The target is a bacterial ketopantoate reductase N-terminal domain-containing protein.

Target sequence: MGARIAIVGTGAVGGYVGAHMAQAGEDVILVDFWPEHVERIRATGLRISHLRDVREFTIAARAMHVTELQGLSRERPIDIAFVSTKSYDTAWATMMIRQYLAPGGFVVSLQNCINEETIAGIVGWGRTLGAIASSITVELCEPGHVRRAGGKHGAGSNAPTASPPIPAPMTA

Starting binder: MDPVEIFIKVLKRIAPEFDGFKIYVRFKNPDDDDKRKFREVDADNTDESVEQIVEAFEKARKREEERREE

This is the structural model for those sequences.
């Protein structure tokens, strides 16, 4: 039986991980605070590209603004919620998604900071897990577009550096 | 137990796309009441490491449930 997964904070890391989960066939809901980002994902999907590699894909995935989460009350609950916001948003993001967790559901901190204590204060230590993804450098270039920097094949190309990325909310 | 196992399987499934993605899994150390202490499991994405993570987290979950019942 597959899990219903929510990515809360669909920034660079959350977006990259979430997109790959969705591409692998997992049931993923992308949740974010940035309205333009959510609207772009709804309209055209979430684009994943690589700085020095022609590999890219766009995944059609359900996206929700945090203010739209009430719609989940009439749906299958969330089995796994990944929190990948900036640290100062951790408590608020956890409180918002807690309401829609399945009885056996739990929260995973997918952040570079130690935020498990904050999460556990909201959902309990038995429902809190931290995961740190190493050897991955990603950036949110623009609404709806996450790019992985540092590709293995970049050394064989004389292509000029890509245009400067458009500033966006930083990953957690 | 099943949600943790699903979590690890999902990460393992996408690991090749990350070009050497590694998981450092952390959870409350069940043998220590100091909330600042965590148990860290260095997952190398093998079936053996997944089983170790699942077992360790389930032990921590059971310990937390027992404390709440007191």
């Amino acid at each position: 039986m597959g899990a219903r997964i929510a990515i809360v904070g669909t920034g660079a890391v959350g977006g990259y991980v979430g997109a790959h989960m969705a591409q692998a066939g997992e049931d993923v809901i992308l949740v974010d605070f940035w309205p333009e980002h959510v609207e772009r994902i709804r309209a055209t999907g979430l684009r994943i590209s690589h700085l020095r590699d022609v590999r890219e894909f766009t995944i059609a995935a359900r996206a929700m603004h945090v203010t739209e989460l009430q719609g989940l009350s009439r749906e299958r609950p969330i089995d796994i919620a990944f929190v990948s916001t900036k640290s100062y948003d951790t408590a608020w993001a956890t409180m918002m998604i807690r309401q829609y967790l399945a009885p056996g559901g739990f929260v995973v901190s997918l952040q570079n900071c130690i935020n498990e204590e904050t999460i556990a204060g909201i959902v309990g230590w038995g429902r809190t897990l931290g995961a740190i993804a190493s050897s991955i450098t990603v950036e949110l270039c623009e609404p709806g577009h996450v790019r992985r920097a540092g590709g293995k094949h970049g050394a064989g190309s004389n292509a000029p550096t890509a245009s400067p990325p458009i500033p966006a909310p930083m990953t957690a | 137990m099943d949600p943790v196992e699903i979590f690890i399987k999902v990460l393992k499934r996408i690991a090749p796309e990350f070009d050497g993605f590694k998981i450092y899994v952390r959870f409350k150390n069940p043998d220590d009441d100091d909330k600042r202490k965590f148990r860290e499991v260095d997952a190398d994405n093998t079936d053996e490491s997944v089983e170790q993570i699942v077992e360790a987290f389930e032990k921590a979950r059971k310990r937390e449930e027992e404390r709440r019942e007191e």

All structures and binding effects here are predicted by computation, and none has been measured.

The first trial edits the starting minibinder, which is the template (the best design so far). Tyrosine goes in place of both Phe7 and Asp19, and methionine in place of Glu64. Phe7 sits in the first helix against the target's Ile80, Phe82, Phe106, Val108 and Leu129. Asp19, in a loop, forms a salt bridge with target Arg55, and Glu64, in the third helix, grazes target Trp125 and Gly126.

The resulting complex is predicted to be looser than with the template. Met64 rests on target Trp125 and Tyr19 makes a backbone hydrogen bond to target Arg148, but the salt bridge is gone and Tyr7 loses target Ile80. A hydroxyl may be unwelcome in such a greasy patch.

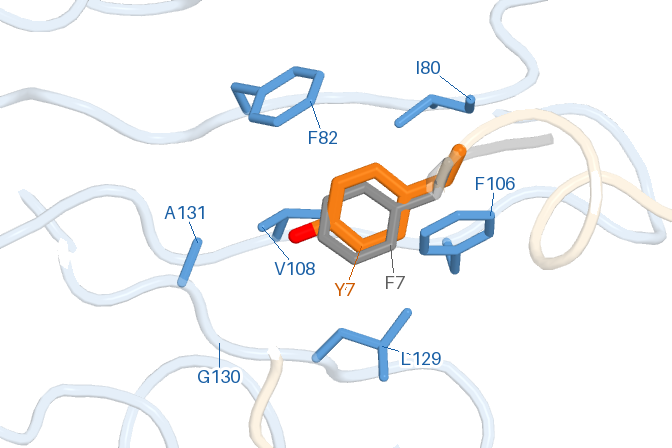
Tyrosine in place of Phe7 near target Ile80, Phe82, Phe106 and Leu129, with the old side chain gray, the new one orange and target residues blue. Dashes in these pictures mark polar contacts in a single prediction; only those that persist from model to model count as bonds in the text.

Trial 2 puts tryptophan in place of Tyr24 and glutamine in place of Val25. Tyr24, on the binder's strand, pairs its backbone with target Ile132, while Val25 just beyond it leans on target Leu129.

This pair improves predicted affinity and becomes the template. The binder shifts, so that Lys22 now pairs with target Ile132 and Trp24 with target Gly130. Trp24 also lies against the target's Cys113, Glu116, Ala131 and Ile132 and hydrogen bonds to that glutamate, while Gln25 keeps the leucine contact. A broad ring with a hydrogen bond donor plausibly suits this partly polar surface, though neither edit is tested alone.

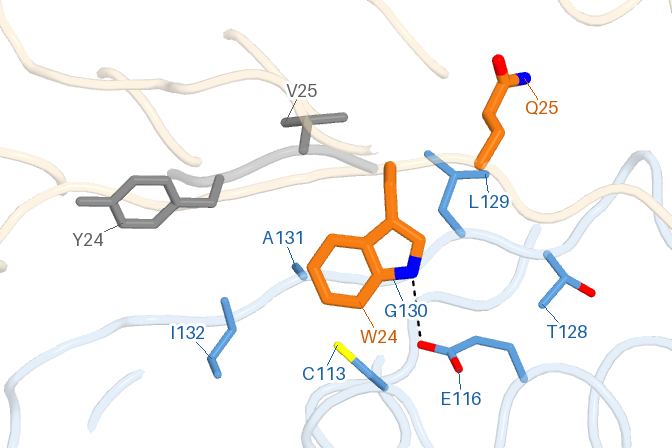
Tryptophan in place of Tyr24 and glutamine in place of Val25 near target Cys113, Glu116 and Leu129 to Ile132, with the old binder laid onto the new pose.

Trial 3 uses methionine in place of Pro3, leucine in place of Ile14 and valine in place of Lys22. In the first helix, Pro3 touches target Phe106 and Ile14 touches target His20 and Met21. Lys22 both pairs with and rests on target Ile132.

With these introduced, predicted affinity falls sharply. The model cannot place the binder reliably, so there are no new contacts to identify the cause.

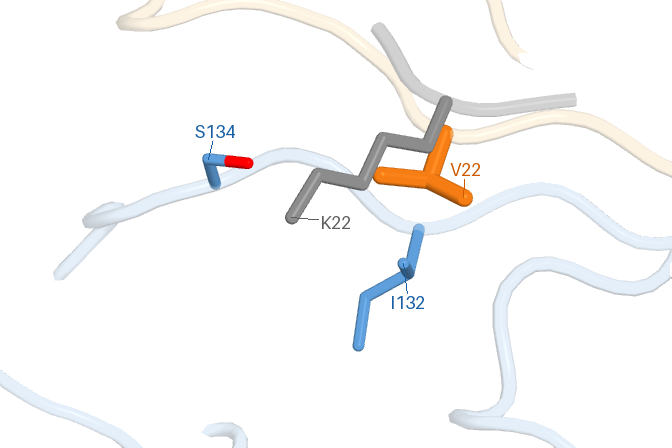
Valine in place of Lys22, beside target Ile132 and Ser134.

Trial 4 has isoleucine in place of Met1, glutamine in place of Asp19 and phenylalanine in place of Lys22. Met1 has no lasting contact, Asp19 now touches target Ser135, and Lys22 lies along target Ile132.

The bottom line is much poorer predicted binding. The binding geometry is again uncertain, and the loss cannot be assigned to one edit.

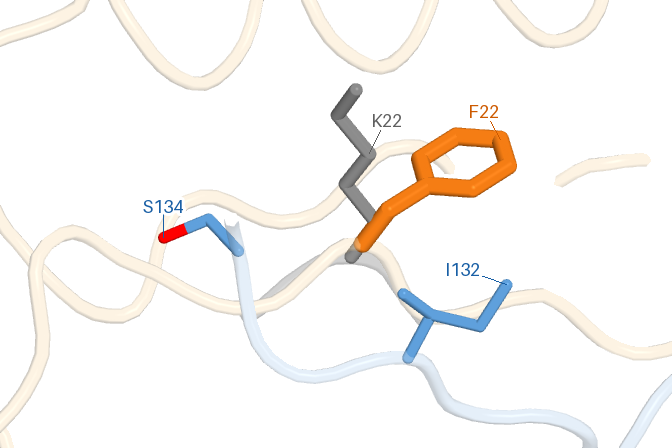
Phenylalanine in place of Lys22, beside target Ile132 and Ser134.

Trial 5 puts leucine in place of Phe7, glutamate in place of Gly20 and alanine in place of Lys22. Phe7 fills the hydrophobic patch, Gly20 skims target residues 132 to 134 from its loop, and Lys22 pairs with target Ile132.

Predicted affinity is greatly diminished versus the template, with no dependable pose. Shrinking the ring or crowding the glycine's position could each contribute.

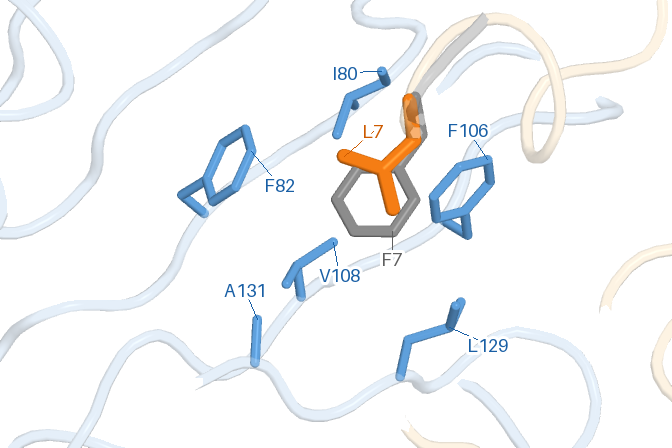
Leucine in place of Phe7, among target Ile80, Phe82, Phe106, Val108 and Leu129.

Trial 6 brings glutamine in place of Phe7, alanine in place of Ile14 and glutamate in place of Asp19. The old residues touch the target's hydrophobic patch, its His20 and Met21, and its Ser135, respectively.

These edits render the binder far less potent in the prediction, and it finds no convincing placement. Stripping hydrophobic bulk from two contact positions on one helix is a likely reason.

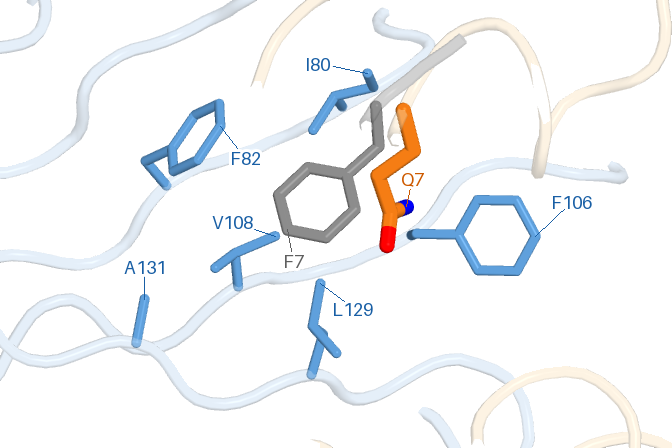
Glutamine in place of Phe7, among target Ile80, Phe82, Phe106, Val108 and Leu129.

Trial 7 tests leucine in place of Phe18 and arginine in place of Lys22, the partner of target Ile132. Phe18, at the end of the first helix, reaches the target's Tyr16, Val17, His20, Ala133 and Ile136.

The complex is likely to be far looser than with the template. Arg22 preserves the lysine's contacts, but Leu18 reaches only target Tyr16. Lost ring packing is the probable cost, and a new salt bridge from binder Asp19 to target Arg148 does not appear to repay it.

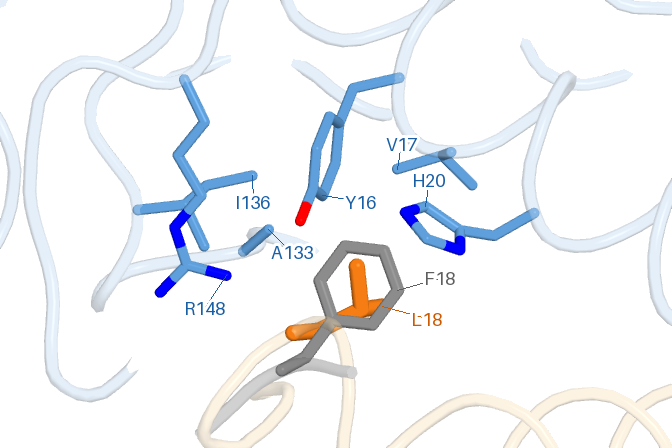
Leucine in place of Phe18, near target Tyr16, Val17, His20, Ala133 and Ile136.

Trial 8 combines tyrosine in place of Phe7, in the hydrophobic patch, with aspartate in place of Glu17 and glutamate in place of Phe27. Glu17 touches target His20 and forms a salt bridge with target Arg55. Phe27, in a loop, only brushes target Trp125.

This set greatly weakens predicted affinity and leaves the pose unresolved. The shorter acid may fall short of the arginine, adding to any penalty from the tyrosine.

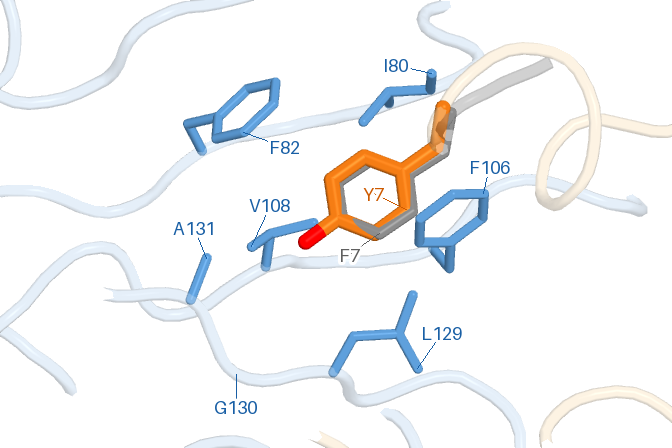
Tyrosine in place of Phe7, among target Ile80, Phe82, Phe106, Val108 and Leu129.

Trial 9 puts leucine in place of Phe7 and histidine in place of Trp24. The old rings occupy the target's hydrophobic patch and the surface by its Cys113 and Glu116, respectively.

With both introduced, computed affinity falls. Leu7 loses target Ile80. His24 keeps the hydrogen bonds to target Glu116 and Gly130 but loses target Ala131, as does binder Ile23. Since those bonds survive, the shortfall probably lies in how well the smaller side chains fill their sites.

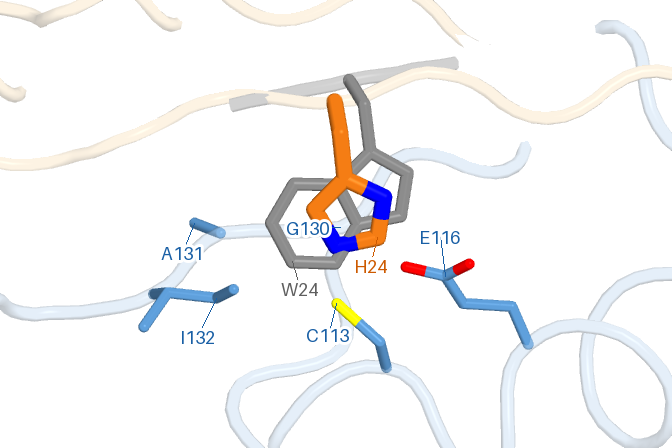
Histidine in place of Trp24, near target Cys113, Glu116 and Gly130 to Ile132.

Trial 10 has methionine in place of Phe7, tyrosine in place of Phe18 and histidine in place of Gly20. Phe7 holds the patch around target Phe82, Phe18 lies by target Val17 and Ala133, and Gly20 passes close to target Ser134.

The upshot is far poorer predicted binding, without a trustworthy pose. Altering both phenylalanines while adding bulk to the loop may be more than the interface tolerates.

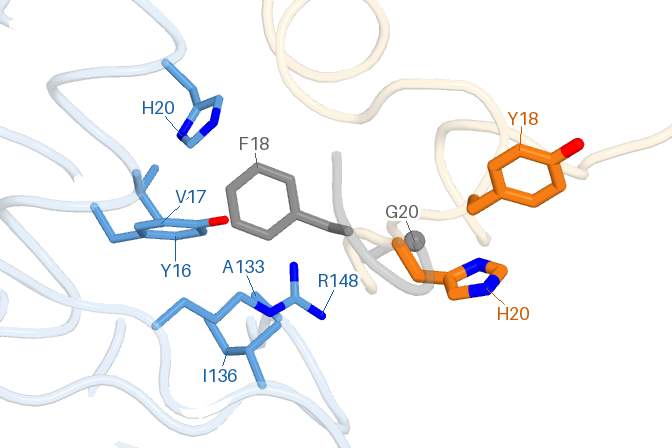
Tyrosine in place of Phe18 and histidine in place of Gly20 near target Tyr16, Val17, His20 and Ala133, with the variant laid onto the earlier pose.

Trial 11 uses methionine in place of Phe21 and isoleucine in place of Arg26. Phe21, on the strand, touches target Ala133, and Arg26, in the following loop, lies against target Glu116 and Trp125.

Expected affinity is much diminished, and no clear binding mode emerges. Isoleucine offers the glutamate no polar partner, which may matter, but so may the loss of the ring.

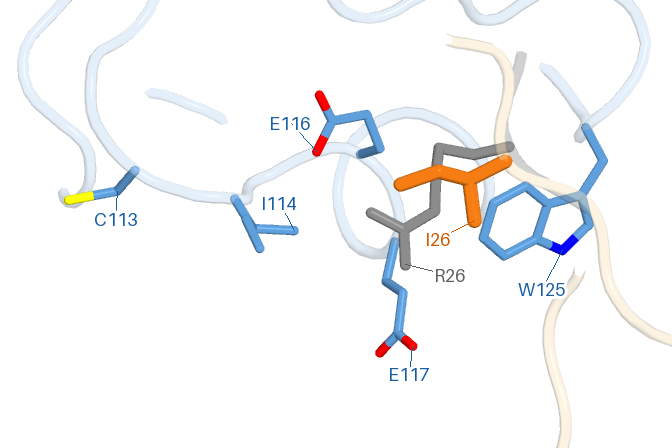
Isoleucine in place of Arg26, near target Glu116, Glu117 and Trp125.

Trial 12 puts methionine in place of Ile23 and histidine in place of Gln25, which rest on target Ala131 and Leu129, respectively.

The pair renders the binder much less potent in the model, and the pose moves. His25 keeps the leucine contact and hydrogen bonds to the backbone of target Trp125, but Met23 only grazes target Gly130 and Ala131, and binder Lys28 leaves the tryptophan. Branched isoleucine may seat the strand better than flexible methionine.

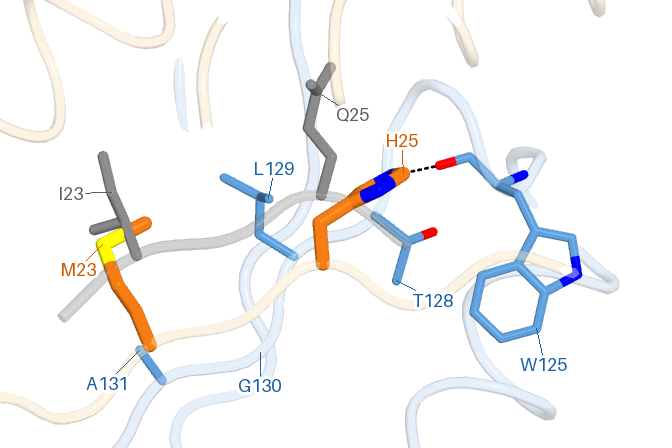
Histidine in place of Gln25 and methionine in place of Ile23, near target Trp125 and Thr128 to Ala131.

Trial 13 brings leucine in place of Pro3 and glycine in place of both Asp19 and Phe27. Pro3 touches target Phe106, Asp19 touches target Ser135, and Phe27 is at the fringe of target Trp125.

The complex is likely tighter than with the template, and this design takes over. Leu3 reaches target Asp79 as well as Phe106, and binder Leu11 now meets target Phe82. The glycines make only glancing contact. Better helix packing or more accommodating loops could explain the gain.

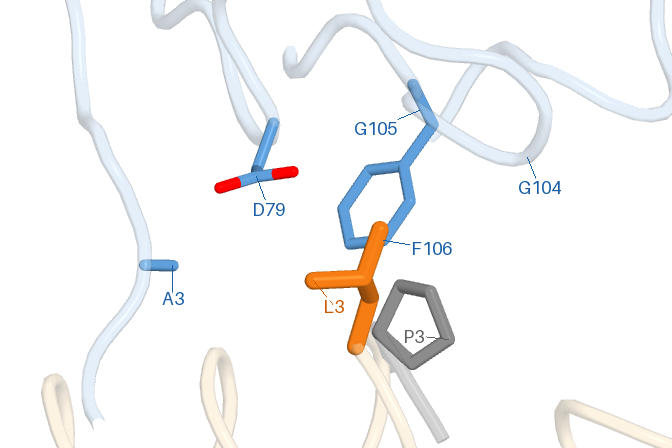
Leucine in place of Pro3, near target Asp79 and Phe106.

Trial 14 tests arginine in place of Gln25, serine in place of Gly27 and phenylalanine in place of Lys37. Gln25 now hydrogen bonds to the backbone of target Trp125 and Gly126, Gly27 skims that tryptophan, and Lys37, in a loop, has no regular partner.

These edits leave predicted affinity about as it is, so the template stays. Arg25 keeps the bond to target Gly126 and rests on target Leu129, apparently a fair exchange. Ser27 and Phe37 make no persistent contact.

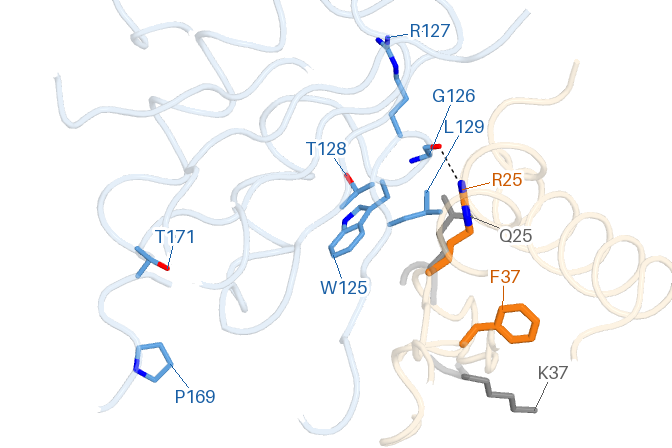
Arginine in place of Gln25 and phenylalanine in place of Lys37, with target Trp125 to Leu129, Pro169 and Thr171.

Trial 15 has isoleucine in place of Lys22, asparagine in place of Arg26 and threonine in place of Glu65. Lys22 pairs with target Ile132. Arg26 now forms salt bridges with target Glu116 and Glu117 and touches target Trp125, while Glu65, in the third helix, brushes target Gly126.

With these introduced, predicted affinity holds roughly steady, and the template is unchanged. Ile22 keeps the backbone pairing and adds side-chain contact with the same residue. Asn26 hydrogen bonds to target Glu116 and stays on the tryptophan, while Thr65 remains peripheral. A neutral polar group thus seems workable at 26, at least in this combination.

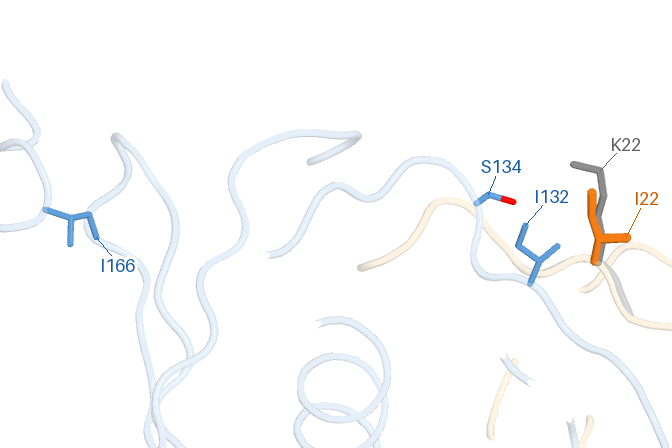
Isoleucine in place of Lys22, near target Ile132, Ser134 and Ile166.

Trial 16 puts glutamine in place of Lys22 and asparagine in place of both Ala60 and Glu65. Lys22 pairs with target Ile132, while in the third helix Ala60 has no stable contact and Glu65 just reaches target Gly126.

The bottom line is improved predicted binding, and the edits are kept. Gln22 retains the pairing, Asn60 stays clear of the target, and Asn65 grazes target Gly126 and Arg127. Elsewhere, binder Gln25 gains a hydrogen bond to the backbone of target Thr128, and binder Arg68 meets target Gly124. The edited residues' own contacts do not explain the gain.

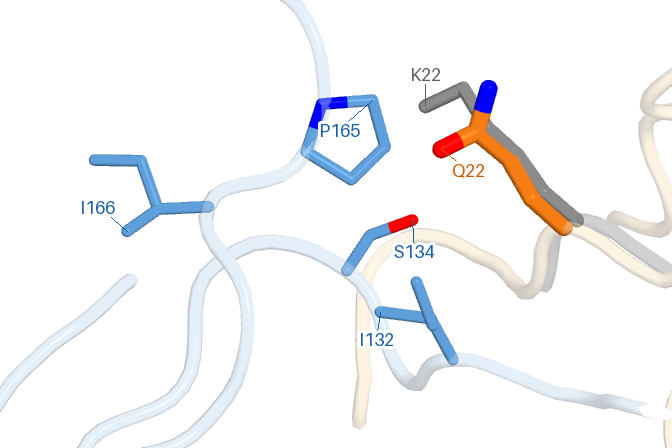
Glutamine in place of Lys22, near target Ile132, Ser134, Pro165 and Ile166.

That design is the best overall, with a confidently modelled interface and far better predicted binding than the start. It carries Leu3, Gly19, Gln22, Trp24, Gln25, Gly27, Asn60 and Asn65.

Final binder: MDLVEIFIKVLKRIAPEFGGFQIWQRGKNPDDDDKRKFREVDADNTDESVEQIVEAFEKNRKRENERREE

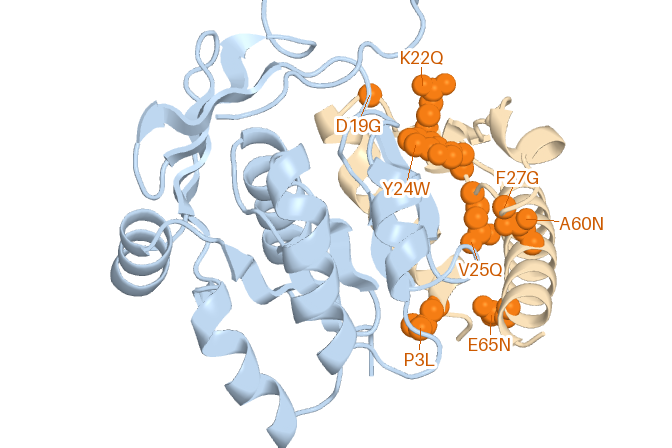
The final complex, with the target pale blue, the binder pale orange and side chains that differ from the start as orange spheres.

The predictions favor a binder whose first helix presents a hydrophobic face: Phe7 in the patch around target Phe82 and Leu129, Val10 and Ile14 against target Met21, and Phe18 between target Val17 and Ala133. At its edges, binder Arg13 and Glu17 form salt bridges with target Glu26 and Arg55.

They also favor a strand paired with target residues 130 to 134, with branched Ile23 on target Ala131 and a large, hydrogen-bonding ring at 24 beside target Glu116. Position 22 binds mainly through its backbone and can accept lysine, glutamine or isoleucine. Long polar side chains at 25 suit the backbone around target Gly126, and a positive or polar residue at 26 suits target Glu116.

The changes to avoid are replacing Phe7 or Phe18, shrinking Trp24, swapping out Ile14 or Ile23, and adding bulk at Gly20. Every design with one of these is predicted to bind worse, although each carries other edits too, so no single substitution is shown to be responsible.